# Substitutions in a nanobody against a FrmR family regulator

The target is a DNA-binding transcriptional regulator of the FrmR family from Alphaproteobacteria, and the starting design is a 119-residue nanobody. All structures and binding effects described here are computed, not measured in a laboratory.

Target sequence: MTRGTLVDGRVCLARTDAERAPLVRRLGRIEGQVRGLRAMVEADRHCLDEIQQIRAATAALREVGLLIIDQHVAAGLRLAARDPDREAVMADLLRVLRAAMAEAG

Starting nanobody: QVKLEESGGGLVQAGRSLRLSCAASEHLSSFLVMGWFRQAPGKERESVAVITIPFGSTSYADSVKGRFTISRDNAKKTLYLQMNSLKPEDTAVYYCAAMPDDDKPSLSWGQGTQVTVSS

Predicted complex (target, then binder):
């Protein structure tokens, strides 16, 4: 399971290989999507084809972002449950979730 | 000031199901995270299921994946935990927790409800 430690007021994650691998695989697929977009631009493909590739890559990145947030929240809550008076952990979770809400809005 | 009240615990045979409820004193949109935790005698309190309120995304402890489902009813200001295929290892006091979206980050806890799973 992902372990969290508090470093300079921020929760820092230590992922297991099993937790890390899906993120890295998804990012690898997104790298391919961006390379495909670059090739489309080099070939002067129709604007709508290029825009649809951008939309696909953006959606894929958002899914990765939600997984990162979910792992962070789970790790942070495990820390807070064992030490419920840890204000720095809760402040970090608040900052992360508020930042994620601002990006989604 | 936030009040959380758990209900639905009890004694149940292994293999059966139970649904826990957590009634909140405020609309659920006032929270960033809600979740269920449990503590068995002599053990540390552990996270069971968590939901991010703005996104609706969920995460579960490995020991309950596929058996437990967290959900909510905004109109009733209630968080649920559907617990299927219960095992004796699930025996614990179950707590509802919520993180308000305010400038003083904290985790509000309910009083807990006992779940006992017999063989």

Residues are numbered sequentially along each chain, without an antibody numbering scheme. The nanobody sits on a largely hydrophobic helical surface. In CDR1, Leu32 lies against target Leu97 and Met101, and Val33 against target Val73. In CDR2, Val50 meets target Leu77, Pro54 and Phe55 gather around target Met101, and Ser57 hydrogen-bonds to target Asp70. CDR3 surrounds target Met90 with Met99, Pro105 and Leu107, while Asp101, Asp102 and Asp103 engage target Arg98. Framework residues Phe37 and Trp109 rest on target Ala81.

Each round makes substitutions in the baseline, meaning the best nanobody so far, and they carry forward only if the variant improves on it.

1. According to the prediction, Val33→Trp with Thr52→Asp makes the binder much worse at holding the target. Val33 rests on target Val73, while Thr52 only grazes target Asp70, Val73 and Leu97. The variant has no reliable modelled position, so its contacts are unknown. Tryptophan may crowd the helix, and aspartate may be repelled by target Asp70.

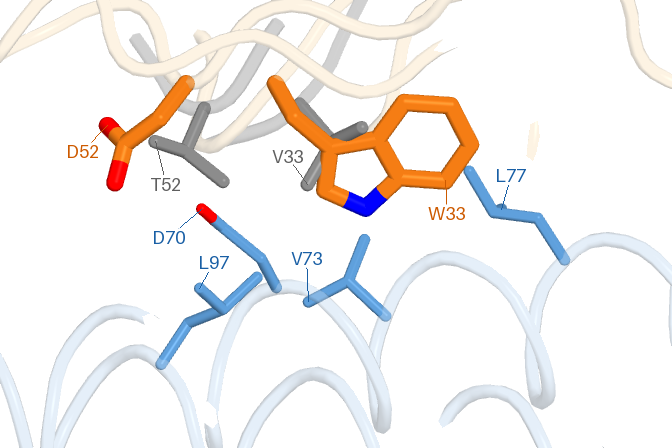
Val33→Trp and Thr52→Asp are overlaid on the earlier pose near target Asp70, Val73 and Leu97, with old side chains gray, new ones orange and target residues blue. The close-ups each come from a single predicted structure, whose polar contacts are dashed; the text goes by what most predictions agree on, which may be fewer bonds.

2. In the Met99→Phe variant, the binder's predicted hold on the target is weaker. Methionine fits among target Met90, Leu93 and Leu94. Both side chains are hydrophobic, but a rigid ring may adapt less easily in this baseline. No dependable structure emerges to check that idea.

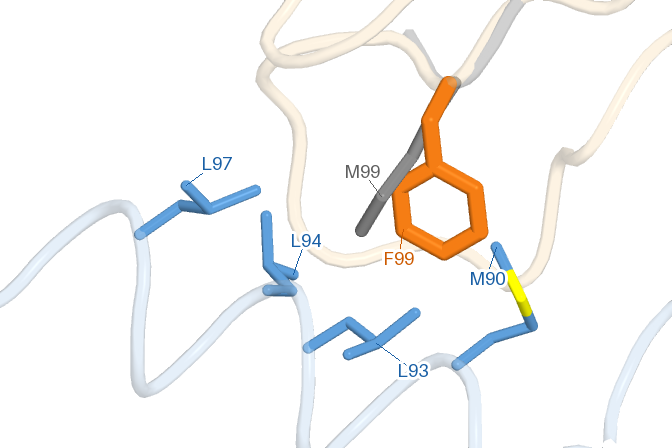
Met99→Phe is overlaid on the earlier pose beside target Met90, Leu93, Leu94 and Leu97.

3. A quick look at Asp101→Gln with Asp103→Ser: the pair seems to hurt predicted binding. Both aspartates form salt bridges with target Arg98. The new arrangement is uncertain, but neutral side chains cannot supply that charge attraction, which plausibly explains the loss.

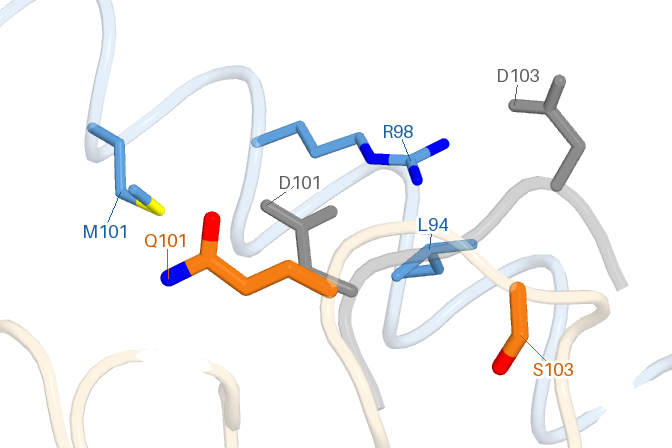
Asp101→Gln and Asp103→Ser appear with target Leu94, Arg98 and Met101.

4. With Phe55→Ile and Ser57→Gly, affinity for the target is expected to decrease. The Phe55 ring spans target Leu66, Ala100 and Met101, and isoleucine probably covers less of that patch. Glycine lacks the hydroxyl that serine offers target Asp70. The variant cannot be placed confidently, and either substitution could be responsible.

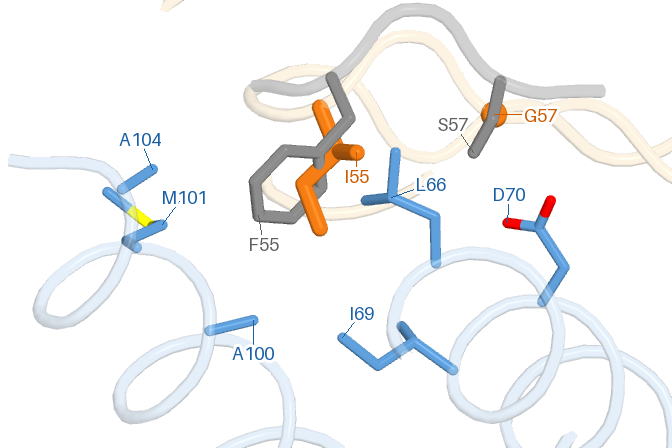
Phe55→Ile and Ser57→Gly appear with target Leu66, Asp70, Ala100 and Met101.

5. Put simply, Pro105→Ala with Leu107→Ile is predicted to make this binder stick much less tightly. Pro105 touches target Met90, Ala91 and Leu94, and Leu107 lies against target Leu77 and Met90. The new contacts are unresolved. Alanine offers less surface and isoleucine branches closer to the backbone, so even these modest changes may spoil the fit.

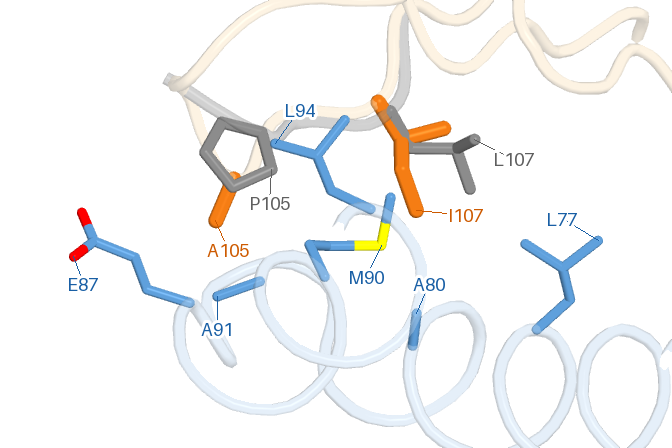
Pro105→Ala and Leu107→Ile are overlaid on the earlier pose near target Leu77, Met90, Ala91 and Leu94.

6. According to the prediction, Thr52→Gly with Leu107→Trp leaves the binder far worse at holding the target. Thr52 makes little contact, whereas Leu107 sits against target Leu77 and Met90, where tryptophan may be too large. Glycine could also loosen CDR2. With no trustworthy pose, both explanations remain open.

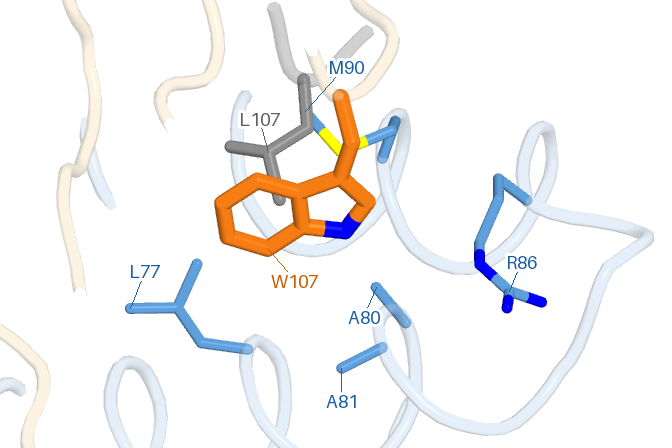
Leu107→Trp appears with target Leu77, Ala80, Ala81 and Met90.

7. In the variant with Pro100→Ala and Ser106→Thr, the computed hold is weaker. Pro100 has no consistent contact, Ser106 merely brushes target Met90, and the variant's placement is unclear. Contacts do not explain this result, though a change in CDR3 shape might.

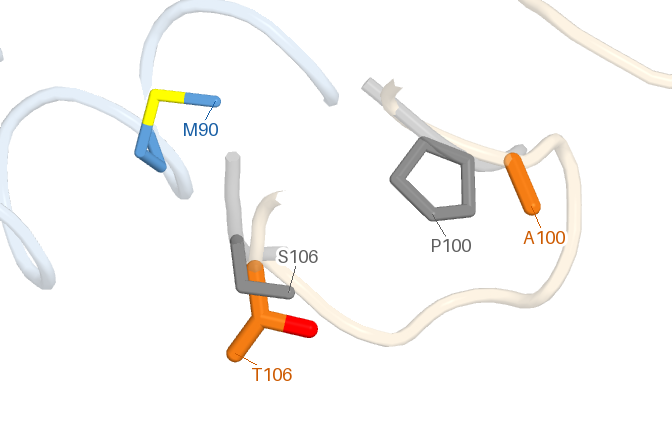
Pro100→Ala and Ser106→Thr appear with target Met90.

8. Taken together, Asp102→Glu and Asp103→Ser seem to hurt modelled binding. Asp102 makes a backbone hydrogen bond to target Arg98, which glutamate could in principle keep, but serine cannot replace the Asp103 salt bridge. The variant's geometry is uncertain. As in round 3, lost charge at position 103 is a possible cause, though neither round isolates it.

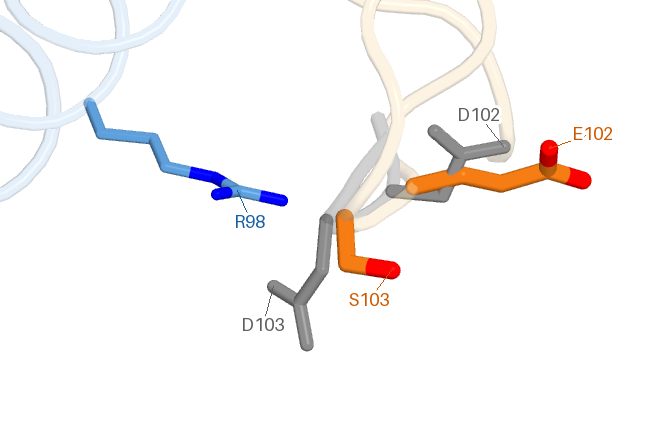
Asp102→Glu and Asp103→Ser appear with target Arg98.

9. After Thr52→Tyr, affinity is predicted to fall. Threonine only skims target Asp70, Val73 and Leu97, and the tyrosine variant finds no convincing position. Light contact need not mean spare room, and the gap may be too narrow for an aromatic ring.

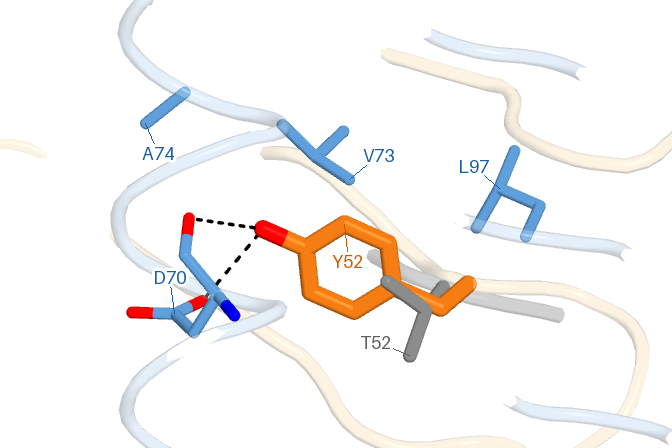
Thr52→Tyr appears with target Asp70, Val73, Ala74 and Leu97.

10. Put simply, Pro54→Ala makes the binder stick less tightly in the prediction. Proline leans on target Met101 and restricts the backbone just before Phe55. Alanine's contacts cannot be established, but it may give up both packing and loop rigidity.

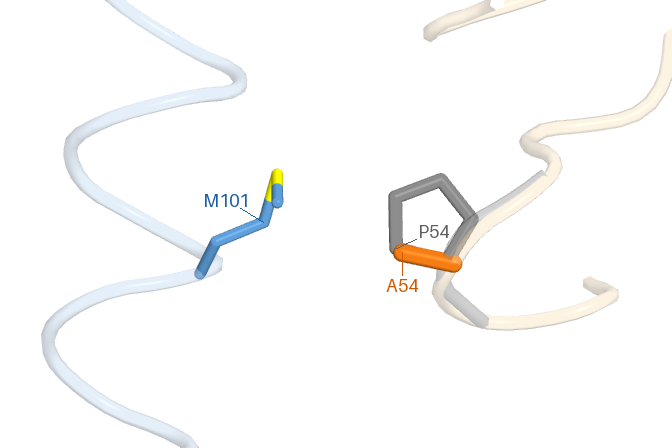
Pro54→Ala appears with target Met101.

11. According to the prediction, Ser57→Arg makes the binder much better at holding the target. Serine offers a hydrogen bond to target Asp70. Arginine forms salt bridges with target Glu63 and Asp70 and lies along target Leu66 and Asp70, while binder Thr52 settles against target Val73. A long, positively charged side chain apparently suits this acidic patch beside a hydrophobic surface. This variant becomes the baseline.

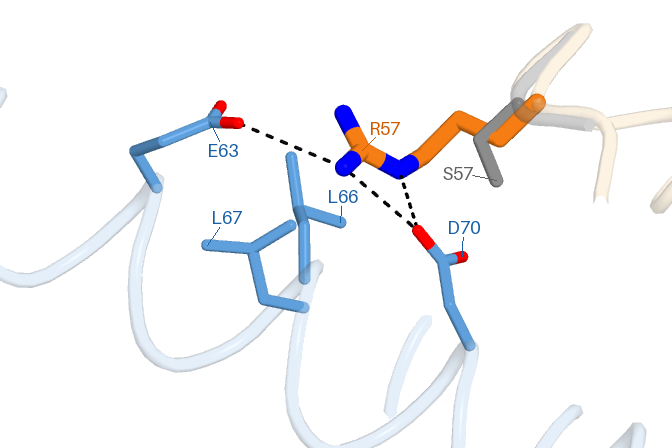
Ser57→Arg appears with target Glu63, Leu66, Leu67 and Asp70.

12. In the Ser106→Asn variant, the predicted hold is essentially unchanged. Both small polar residues just graze target Met90, so there is probably little to gain or lose. The baseline keeps Ser106.

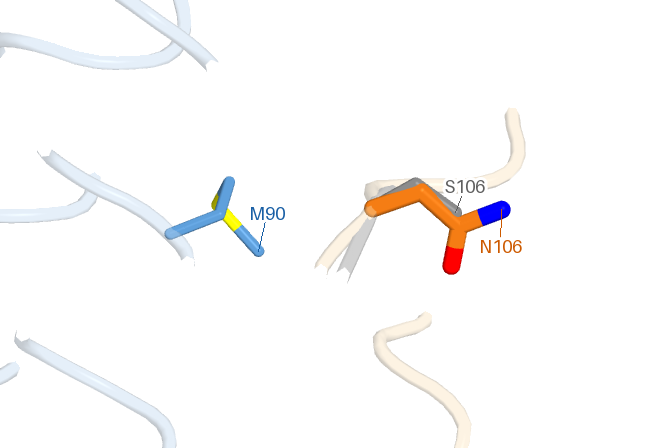
Ser106→Asn appears with target Met90.

13. A quick look at Asp103→Pro with Pro105→Gln: predicted binding seems to suffer badly. The first substitution removes a salt bridge to target Arg98, and the second puts a polar group where proline meets target Met90, Ala91 and Leu94. Relocating a proline could also reshape CDR3, although no reliable structure shows this.

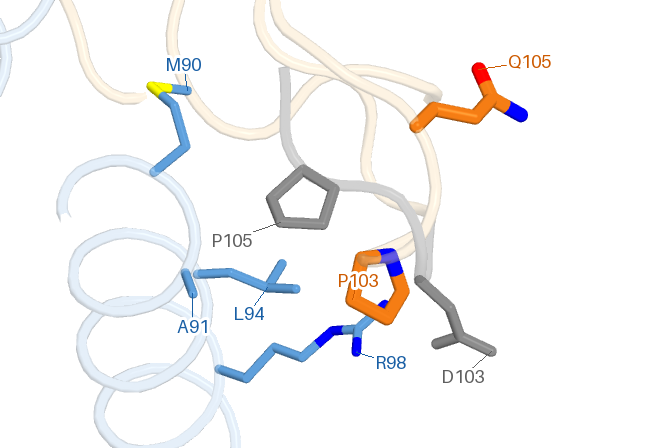
Asp103→Pro and Pro105→Gln are overlaid on the earlier pose near target Met90, Ala91, Leu94 and Arg98.

14. With Thr52→Ile and Pro105→Leu, affinity is expected to increase. Isoleucine keeps the contact with target Val73 and is more hydrophobic than threonine. Leu105 still touches target Met90 and Ala91 but trades target Leu94 for Glu87. Elsewhere, binder Val33 gains contact with target Leu77, and binder Asp102 loses its backbone hydrogen bond to target Arg98. Better nonpolar packing may outweigh that loss, though neither substitution can be credited alone. Both join Arg57 in the baseline.

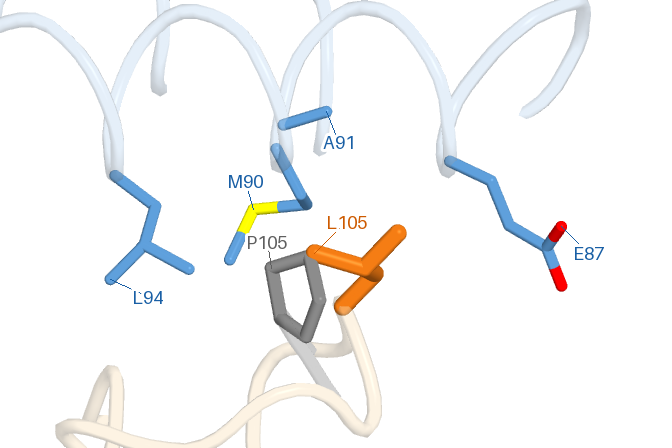
Pro105→Leu appears with target Glu87, Met90, Ala91 and Leu94.

15. In plain terms, Met99→Ile with Leu107→Trp is predicted to make the binder stick far less tightly. Both original residues press on target Met90, and the variant has no dependable pose. Tryptophan at 107 accompanies a large loss here as in round 6, suggesting crowding, but branched isoleucine may also fit poorly beside target Leu93 and Leu94.

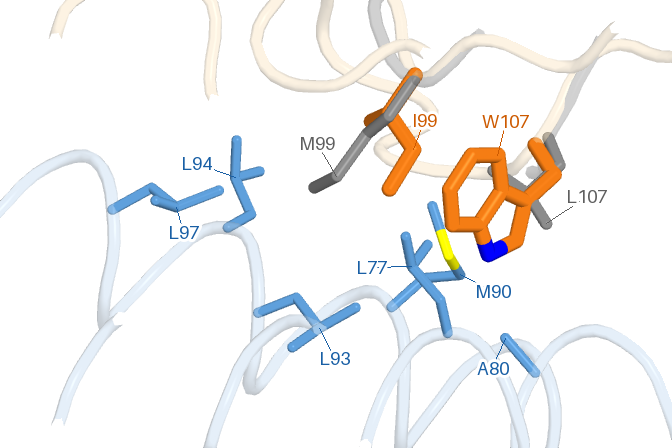
Met99→Ile and Leu107→Trp are overlaid on the earlier pose near target Leu77, Met90, Leu93 and Leu94.

16. According to the prediction, Phe55→Val with Leu105→Tyr makes the binder much worse at holding the target. Valine probably cannot span target Leu66, Ala100 and Met101 as phenylalanine does, and tyrosine may be too bulky for leucine's place by target Glu87, Met90 and Ala91. The modelled complex is too uncertain to confirm either.

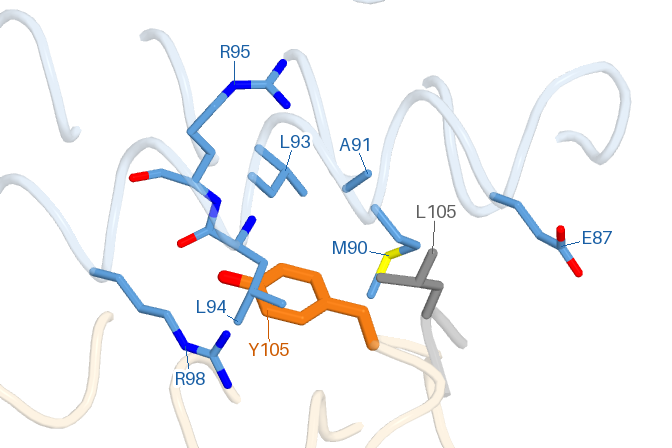
Leu105→Tyr is overlaid on the earlier pose near target Glu87, Met90, Ala91 and Leu94.

17. In the variant with Arg57→His and Leu107→Phe, the computed hold is far weaker. Histidine is shorter than arginine and mostly neutral, so it is unlikely to preserve the salt bridges to target Glu63 and Asp70. Phenylalanine may also crowd target Leu77 and Met90. The new contacts remain undetermined.

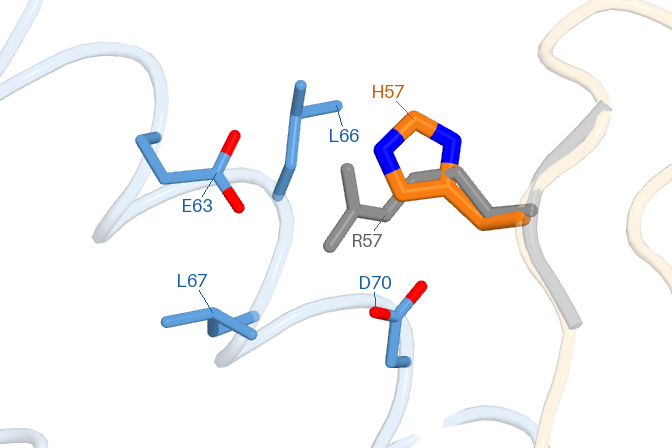
Arg57→His is overlaid on the earlier pose near target Glu63, Leu66, Leu67 and Asp70.

18. On its own, Leu105→Glu seems to hurt predicted binding. Glutamate keeps contact with target Ala91 but loses target Met90 and Glu87, whose negative charge may repel it. Binder Val33 also leaves target Leu77. The backbone hydrogen bond from binder Asp102 to target Arg98 returns, apparently without making up the difference.

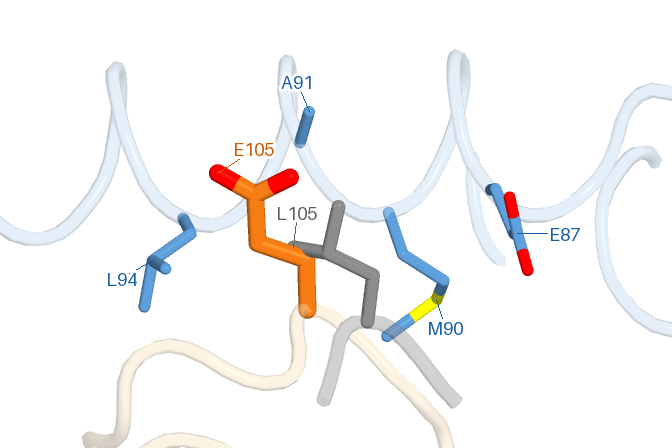
Leu105→Glu appears with target Glu87, Met90, Ala91 and Leu94.

19. With Met99→Phe and Leu105→Pro, affinity is expected to stay about the same. Phe99 keeps methionine's partners and adds target Leu97, while Pro105 returns to target Met90, Ala91 and Leu94. Binder Val33 and Trp109 lose contact with target Leu77 and Ala81, respectively, so gains and losses may cancel. Given round 2, the effect of Phe99 seems to depend on the surrounding sequence. The baseline stands.

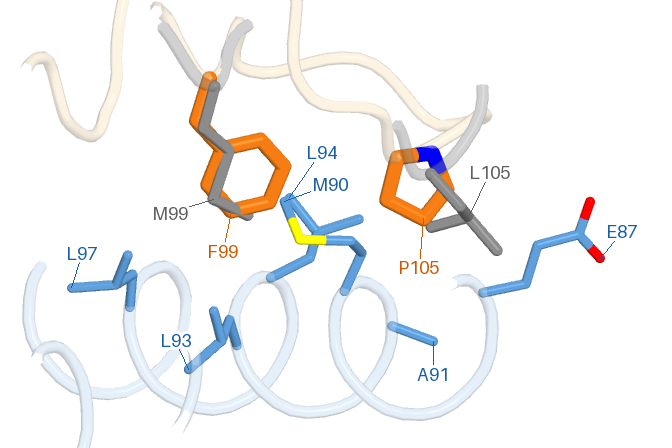
Met99→Phe and Leu105→Pro appear with target Met90, Ala91, Leu94 and Leu97.

The best design overall is the round 14 variant, carrying Thr52→Ile, Ser57→Arg and Pro105→Leu. It is predicted to bind far better than the starting nanobody, with moderate confidence in the modelled interface. That interface also includes a salt bridge from framework Glu44 to target Arg82.

Final nanobody: QVKLEESGGGLVQAGRSLRLSCAASEHLSSFLVMGWFRQAPGKERESVAVIIIPFGRTSYADSVKGRFTISRDNAKKTLYLQMNSLKPEDTAVYYCAAMPDDDKLSLSWGQGTQVTVSS

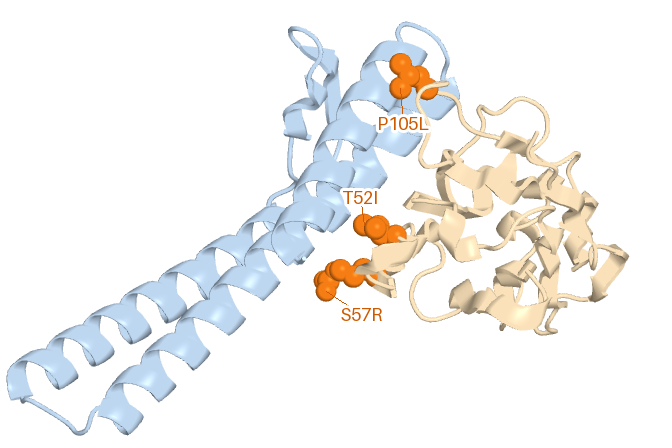
The final complex shows the target in pale blue and the binder in pale orange, with side chains that differ from the start as orange spheres.

For this target, the predictions favor closely fitted hydrophobic contacts flanked by complementary charges. The clearest preference is arginine at binder position 57, reaching target Glu63 and Asp70. They also favor keeping binder Asp101 and Asp103 opposite target Arg98, and binder Pro54 and Phe55 over target Met101. Medium-sized nonpolar side chains fit the remaining surface: binder Val33 and Ile52 at target Val73, and binder Met99, Leu105 and Leu107 around target Met90. Ile52 and Leu105 show their gain only as a pair.

Single substitutions argue against tyrosine at binder position 52, alanine at 54 and glutamate at 105, while phenylalanine at 99 brings no predicted gain in either variant tried. Paired substitutions, with less certainty about the cause, argue against aromatic bulk at 33, 105 or 107, smaller side chains at 55, and removing the negative charges that face target Arg98.